# Designing a minibinder against a Rhizobiaceae LPS-assembly lipoprotein

Target, the LPS-assembly lipoprotein: MSSDSRNIISRRGVLLGTMGLLGGLAGCQVRPLYSEAKGTRHLMASIAFSDAGSRVGQVVRNRLIFLAAGGQGEPSNPEYIVTLNVSSTTTEVLPVQSTNSMTGGRVVVRGDYTLKKAKEGTVIRIAHRQSVALLDYPGQEFAKLRAIRDAENRAANELAELISADLAAILTR

Starting minibinder: EIFIFDNPNYIEVYIRKDDIIYIFDLMEGPSGKYVMYVEIDDSLGNTKKIKKISKEEFIEIVKKELQ

A model of the two together, with the target as the first chain:
Amino acid sequence: MSSDSRNIISRRGVLLGTMGLLGGLAGCQVRPLYSEAKGTRHLMASIAFSDAGSRVGQVVRNRLIFLAAGGQGEPSNPEYIVTLNVSSTTTEVLPVQSTNSMTGGRVVVRGDYTLKKAKEGTVIRIAHRQSVALLDYPGQEFAKLRAIRDAENRAANELAELISADLAAILTR
Amino acid sequence: EIFIFDNPNYIEVYIRKDDIIYIFDLMEGPSGKYVMYVEIDDSLGNTKKIKKISKEEFIEIVKKELQ
């Protein structure tokens, strides 16, 4: 029994273990987890999101609706309502010691949300989430504005992913 | 000066008039309806105003302020 033989078998074992885990999840644990996943998709598709007040807020809202309902769009008779307030701030970050570094920017997109039952009005959750995106500031005015908006879009999409995961976890409890 | 950017999810129009930059964002909502925002910046890049606007307001701003 050599270490070389065990190393080779170890790589095969990892591949076989991965395939077995996927198969086991599909066969052994699927019913309760699958039932919760199906229930979660139904509940997520039943969420209505409040109107946005800004471009960045609209990016977050659009992404949330897609993550919650896919191509089905917003529900006509929601079971849940999420009120969401989105803000964005950009701060300057001084360059690190480098001959080619530019002044950097840091964009923080914040979302404050309240999840409630649509019919009863019961508040289920009040939460704050945020996401950060970094950028380099170009020298030209329009290029700088575009870079900030691209960073806002990146942070807004990530914020939507975070909030979507929150909502899914809350609704499976 | 007028610049138009056709992005995957929205159209953005930058209009510079003197020391003021108007930025119009036409965005598609998830139900296929469009919403529009205007941002007004000064020449130093400071944001002076952000507002959600209608198509009628957009036309009025273009007619009154930018022609």

All structures and binding changes here come from computational predictions, and none has been measured.

## E12L/D25E/Y37M

The predicted verdict on E12L/D25E/Y37M is impaired binding. In the starting binder, E12 on strand 2 forms salt bridges with target R146 and R149, and D25 on strand 3 also pairs with R149. Binder Y37, on strand 4, lies against target G53, S54, R55 and Q58. Leucine removes a charge, glutamate lengthens an acid and methionine replaces a flat ring. The variant has no reliable pose, and any of these could be responsible.

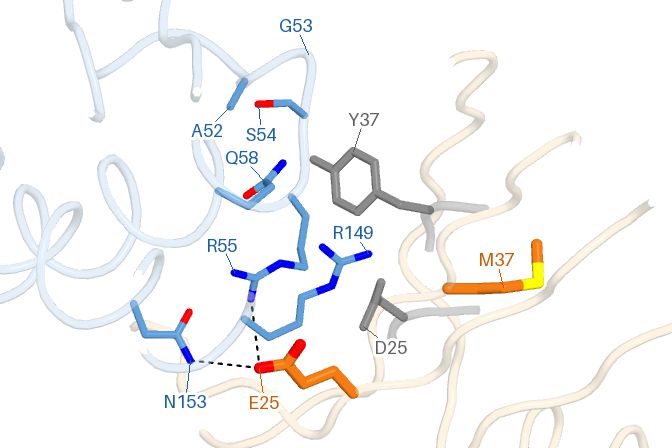
Y37M and D25E near target R55, Q58 and R149, with old side chains gray, new ones orange and target residues blue. Only one of the repeated predictions is pictured each time, with dashes for its possible hydrogen bonds; the discussion ignores those that don't recur across predictions.

## M27D/S31I/S43D

What M27D/S31I/S43D does, basically, is reduce predicted binding. Binder M27, on strand 3, rests against target R55 and Q58, while the two loop serines only graze the target. Trading a long nonpolar side chain for a short acid is a plausible cost, but there is no dependable structure to check, and the starting design remains the baseline.

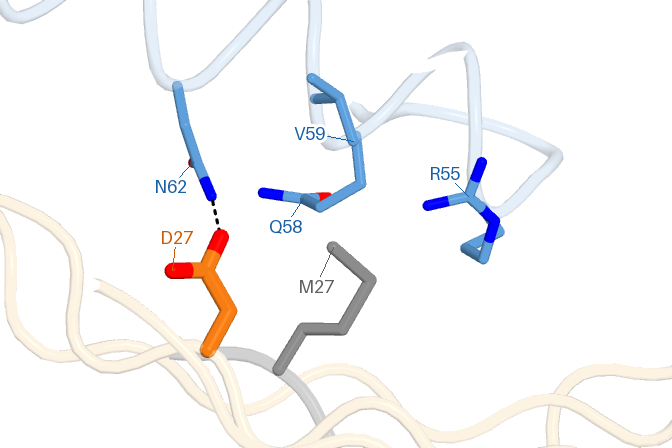
M27D with target R55, Q58, V59 and N62.

## I50E

Relative to the baseline, I50E is predicted to make a better binder. The isoleucine on strand 5 has no lasting contact, whereas the glutamate lies against target S54 and hydrogen-bonds to the backbone of R55. This is where a target loop enters a helix, and exposed backbone amides at such sites often welcome a carboxylate. Binder K52 also gains a hydrogen bond to the target A52 backbone, though binder Y37 leaves G53. I50E joins the baseline.

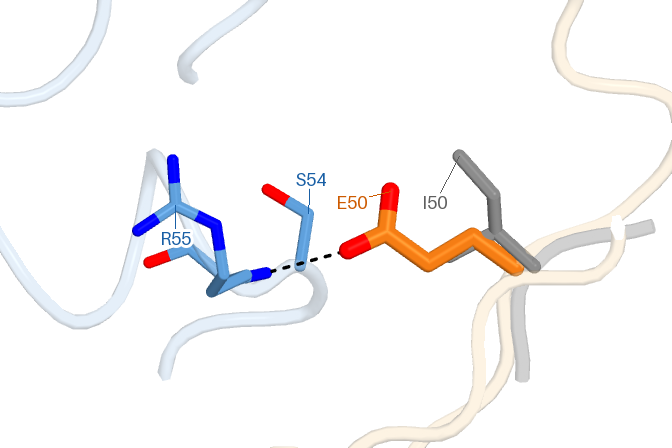
I50E with target S54 and R55.

## E1Q/D25E/Y37F

Benchmarked against the new baseline, E1Q/D25E/Y37F comes out lower in predicted binding, with no trustworthy pose. Binder E1 only brushes target F142. Phenylalanine keeps the ring at 37 but cannot make the tyrosine's hydroxyl bonds to target Q58 and the S54 backbone. D25E has now appeared in two weaker designs, which raises suspicion without isolating it.

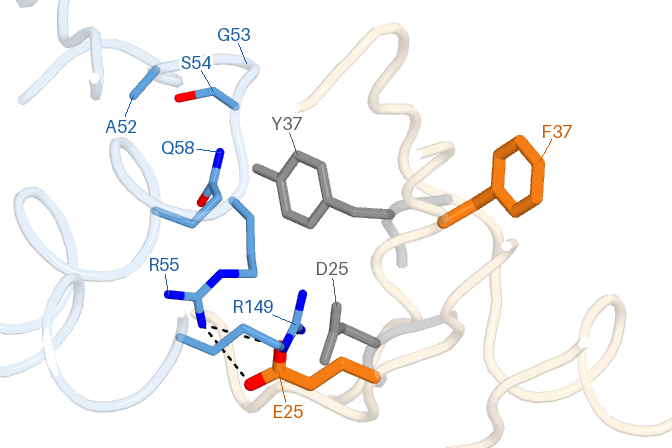
Y37F and D25E near target S54, R55, Q58 and R149.

## E12V/R16M/G45S

For E12V/R16M/G45S, predicted binding is far lower. Two charges leave strand 2 at once: binder E12, which pairs with target R146 and R149, and binder R16, which pairs with target E141. Loop residue G45 only skims target L145. Lost salt bridges are a reasonable guess, although the model cannot place this variant with confidence.

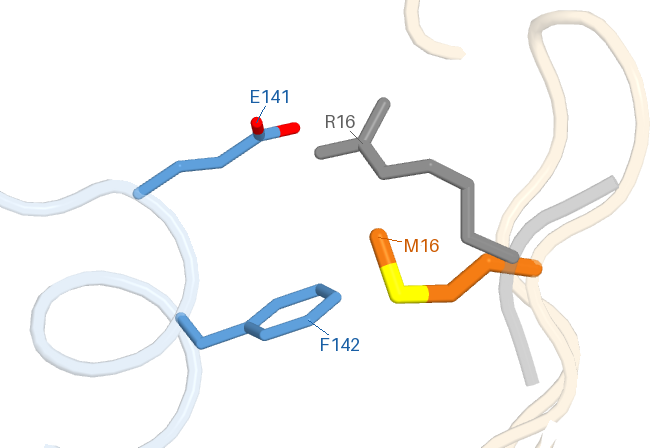
R16M with target E141 and F142, the variant laid onto the earlier design's pose.

## I21H/I23Q/Y37L

With I21H/I23Q/Y37L, the predicted direction is steeply downward, and no convincing pose emerges. On strand 3, binder I21 covers target L145 and binder I23 lies along target R149. Both become polar, while position 37 loses its ring and hydroxyl. Poorer nonpolar packing may be the cause, but the three effects cannot be separated.

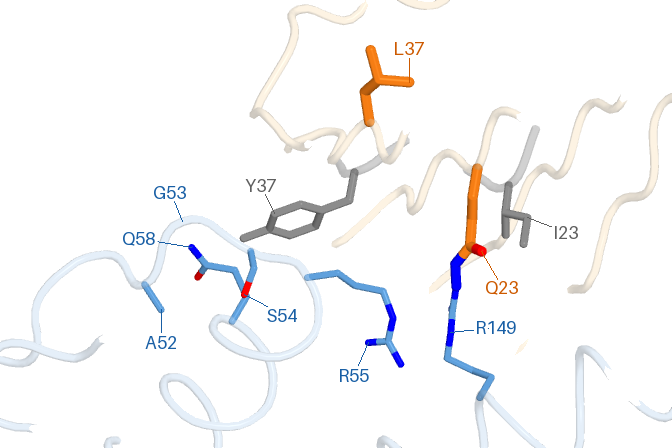
Y37L and I23Q near target R55, Q58 and R149.

## E12K

The verdict on E12K is severely impaired binding in the prediction. This single change puts a positive charge where the binder's glutamate bridges target R146 and R149, and the model no longer settles on a pose. Lost attraction and added repulsion are the natural inference. The earlier leucine and valine designs also fit a need for an acid here.

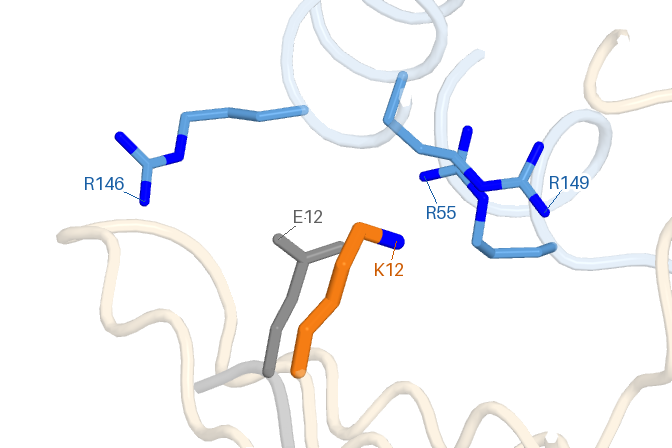
E12K with target R55, R146 and R149.

## Y14A/I21M/E50W

Y14A/I21M/E50W reduces predicted binding and leaves the pose uncertain. Alanine removes the strand 2 ring that lies on target L145 and R146, and methionine reshapes a neighboring contact with L145. Tryptophan gives up the carboxylate that binder E50 offers the target R55 backbone. With both ends of the interface altered, no one change can be blamed.

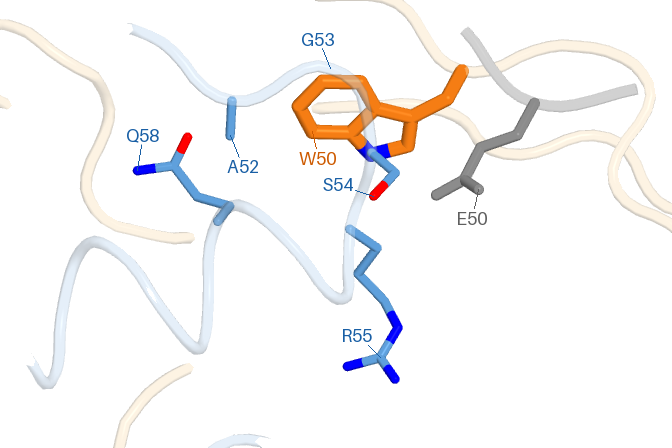
E50W with target A52, G53, S54, R55 and Q58.

## G29T/Y37F/S43L

Compared with the baseline, G29T/Y37F/S43L makes a far better predicted binder. Binder F37 gives up the tyrosine's hydrogen bonds but keeps its packing on target S54, R55 and Q58, and regains G53. Binder T29, on strand 3, only grazes target Q58 and N62. Binder L43 makes no sustained contact, and Y14 loses target L145.

These contacts hardly explain so large a gain. They do show that the hydroxyl at 37 is dispensable here, which adds to the suspicion about D25E in the earlier Y37F design. All three changes are carried forward.

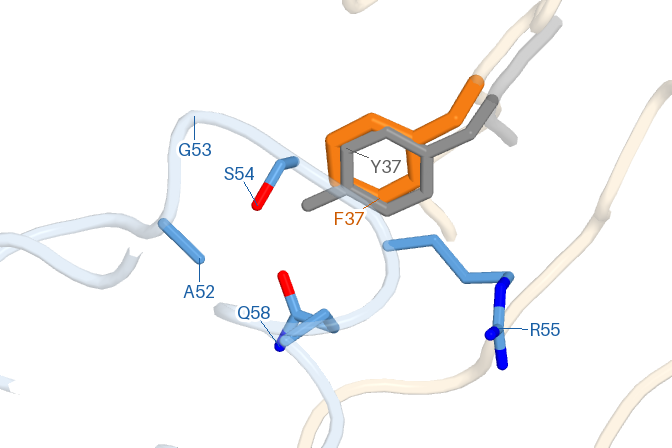
Y37F with target A52, G53, S54, R55 and Q58.

## E1G/R16Q/I20T

Set against that baseline, E1G/R16Q/I20T comes out higher in predicted binding. None of the new residues holds a contact, and binder R16, which by now rests on target F142, gives that up. The effect looks indirect, through a shift in pose. Binder F5 gains target F142 as I21 loses it, and binder Y14 recovers target L145 and hydrogen-bonds to R146. The three changes enter the baseline together, with the credit unassigned.

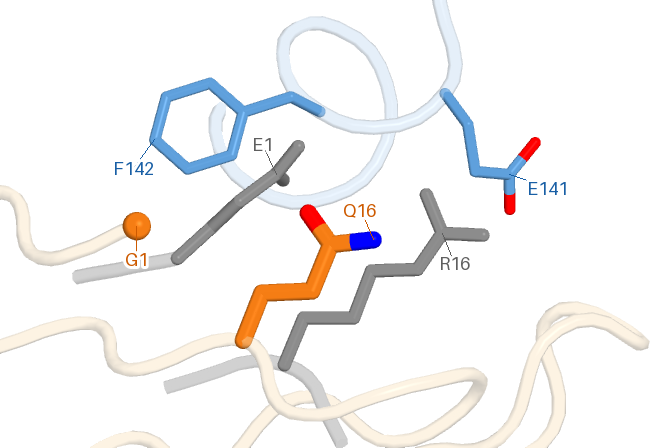
R16Q and E1G with target E141 and F142.

## M27Y/F37R/D41L

For M27Y/F37R/D41L, predicted binding falls a long way. Binder Y27 reaches target Q58 and V59, and binder R37 hydrogen-bonds to the target G53 backbone, but neither keeps its predecessor's packing on R55. Position 41 only brushes target L145 either way. The pose moves, breaking the hydrogen bonds from binder Y14 to target R146 and from the binder E28 backbone to target N62. New contacts elsewhere, including binder P30 with target F66, apparently fail to compensate.

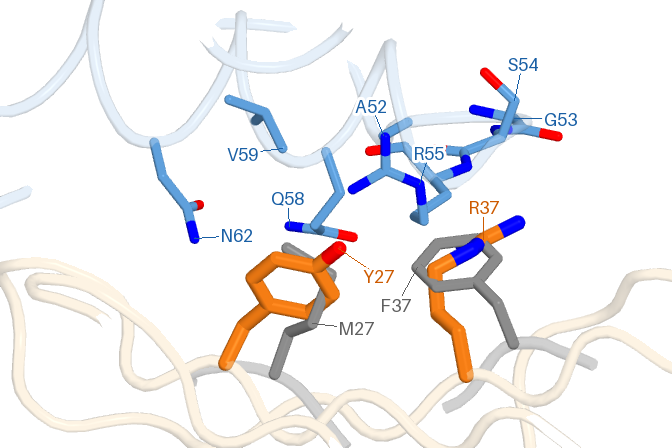
F37R and M27Y near target G53, R55, Q58 and V59.

## F37R/E39R/K52P

The predicted trend for F37R/E39R/K52P is sharply downward, with no credible pose. Two arginines arrive on strand 4, one replacing the ring against target R55 and the other the acid paired with target R149, so repulsion is likely. Proline also removes the binder lysine that bonds to the target A52 backbone, and may distort strand 5.

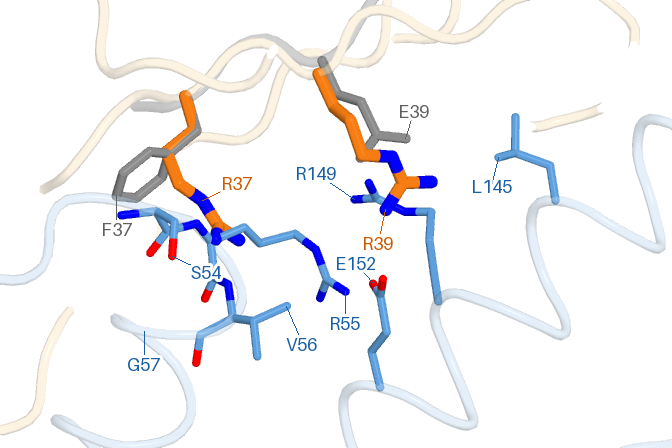
F37R and E39R near target R55, L145 and R149, the variant laid onto the earlier design's pose.

## T29G

The predicted verdict on T29G is greatly impaired binding. This reversion isolates one of the earlier changes and shows that it matters in the current baseline. Yet binder T29 only skims target Q58, R61, N62 and E74. With glycine the pose shifts: binder M27 leaves target R55, and binder Y14 and S31 lose hydrogen bonds to target R146 and E74. Threonine favors strands and glycine is flexible, so T29 may work by steadying the binder's backbone.

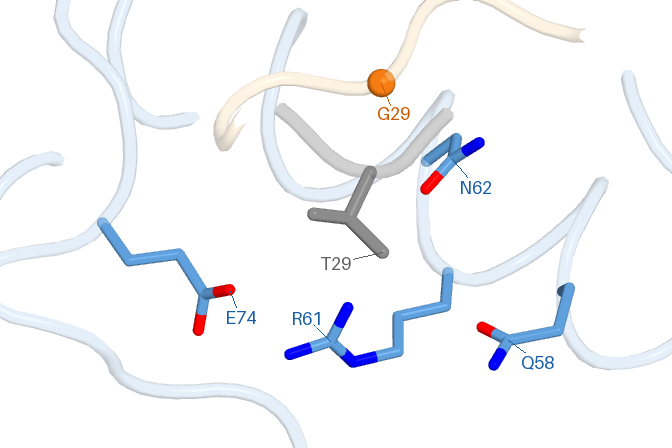
T29G with target Q58, R61, N62 and E74.

## F5M/I23Y/G45I

What F5M/I23Y/G45I does is cut predicted binding heavily. Binder F5, on strand 1, lays its ring on target F142 and R146, and binder I23 fits against target L145 and R149. Methionine loses the ring, tyrosine may crowd its site, and isoleucine could strain the loop at 45, which has no regular contact. Without a reliable pose, these remain guesses.

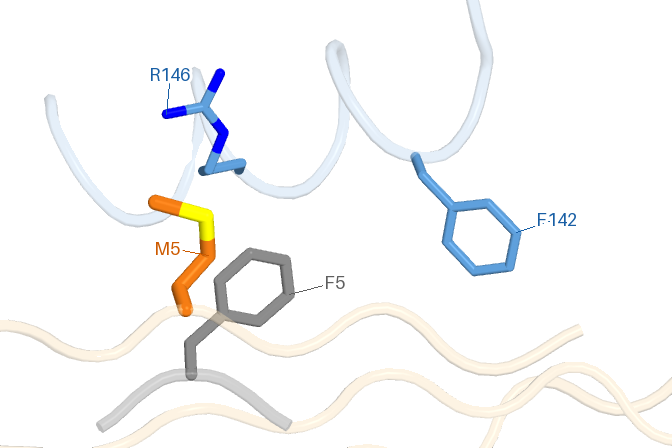
F5M with target F142 and R146.

## M27N

Relative to the baseline, M27N makes a much poorer predicted binder. The asparagine keeps target Q58 and adds a hydrogen bond to N62, but loses R55. As the pose shifts, the binder E28 backbone lets go of N62, and binder Y14 and I23 lift off target L145. Methionine's flexible, nonpolar reach seems worth more than the new bond, consistent with the aspartate and tyrosine designs.

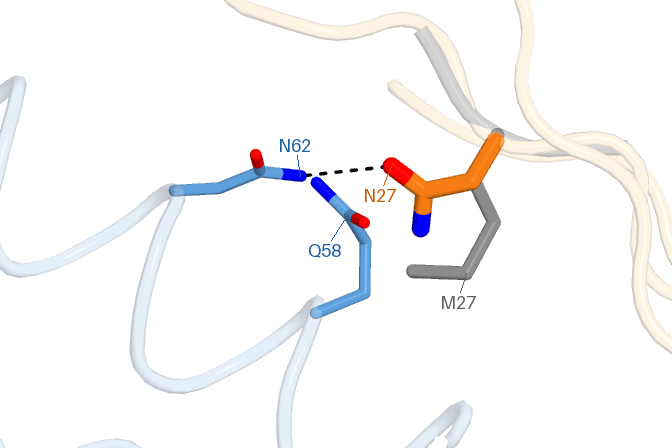
M27N with target Q58 and N62, the old binder laid onto the new pose.

## D25L

Measured against the baseline's prediction, D25L comes out far lower in computed binding, and its pose is unresolved. Binder D25 lies against target R55 and forms a salt bridge with R149, linking the two helices. Leucine is similar in shape but uncharged, so the carboxylate probably matters. The two D25E designs hint that its reach matters too.

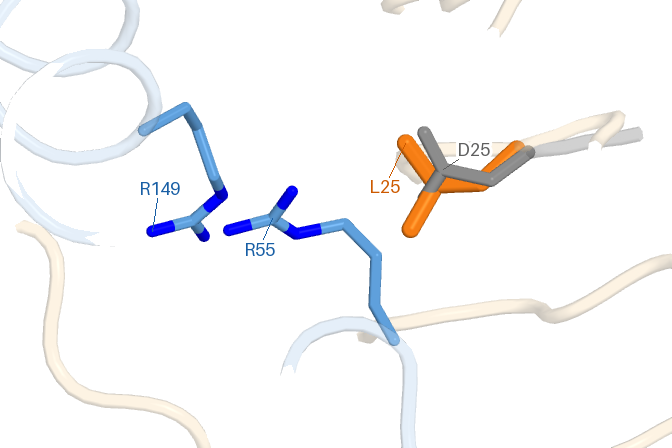
D25L with target R55 and R149.

## P30F/F37Y/E39D

For P30F/F37Y/E39D, predicted binding is much lower. Some contacts improve on paper: binder F30 adds target F66 to the proline's N62 and I65, and binder Y37 hydrogen-bonds to target Q58 and the A52 backbone. But the shorter D39 loses the salt bridge with target R149, and the shifted pose takes binder Y14 and I23 off target L145. Those losses may outweigh the gains, though no change is isolated.

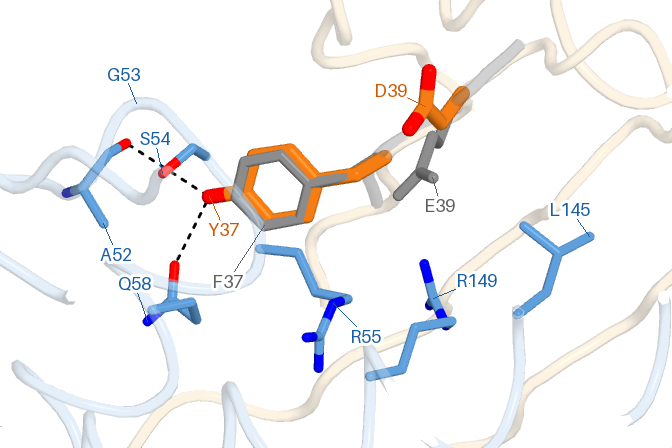
F37Y and E39D near target A52, Q58, L145 and R149.

## F37E

With F37E, predicted binding heads steeply downward. The binder's ring spans target G53, S54, R55 and Q58, whereas the glutamate holds no contact at all. The pose shifts, and although binder D25 gains a salt bridge with target R55, binder Y14 loses its hydrogen bonds to R146 and R149. Even beside an arginine, this site seems to want a flat packing surface more than a negative charge. The baseline stands.

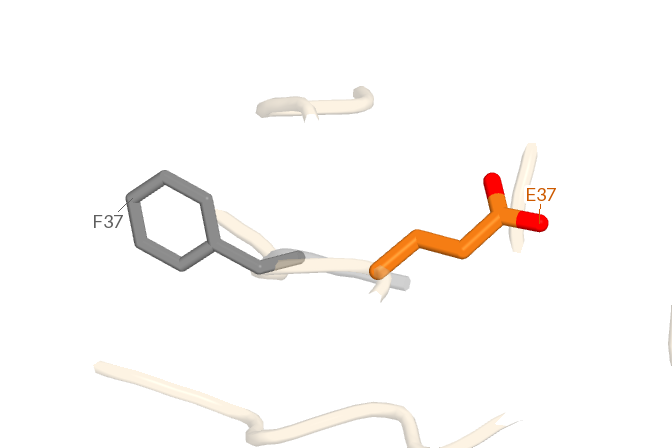
F37E, the old binder laid onto the new pose, with no target residue close enough to be drawn.

## The final design and what the target wants

The best design carries E1G/R16Q/I20T/G29T/Y37F/S43L/I50E. It has a confidently modelled interface and far stronger predicted binding than the start.

Final sequence: GIFIFDNPNYIEVYIQKDDTIYIFDLMETPSGKYVMFVEIDDLLGNTKKEKKISKEEFIEIVKKELQ

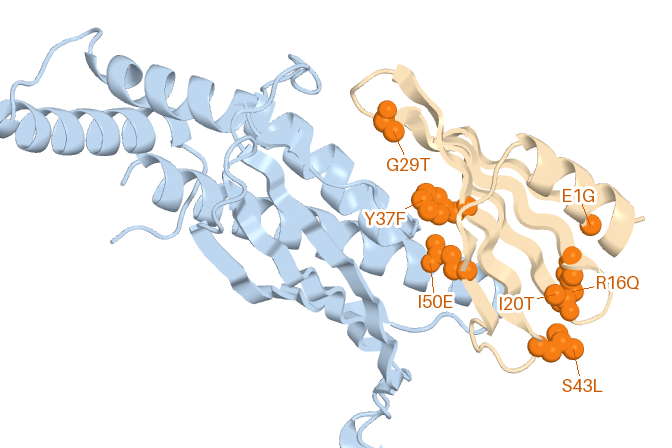
The final complex, with the target pale blue, the binder pale orange and side chains that differ from the start as orange spheres.

The predictions favor a binder sheet that meets the target's arginine-rich helices with well-placed acids. Binder E12 pairs with target R146 and R149, and binder D25 and E39 also pair with R149. Binder E50 engages the target R55 backbone.

Around these charges, the predictions favor aromatic and nonpolar packing. Binder F3, F5, Y14, I21 and I23 cover target F142, L145 and the arginines beside them, although none is tested alone. Single changes support methionine at 27 and a ring at 37, both against target R55 and Q58, and threonine at 29 despite its slight contacts.

The changes to avoid, on these predictions, are removing or reversing the acids, putting a charge at 37 or a short polar residue at 27, and returning to glycine at 29. Altering the length of the acids at 25 and 39 also looks risky. An extra hydrogen bond is not favored when it comes at the expense of this packing.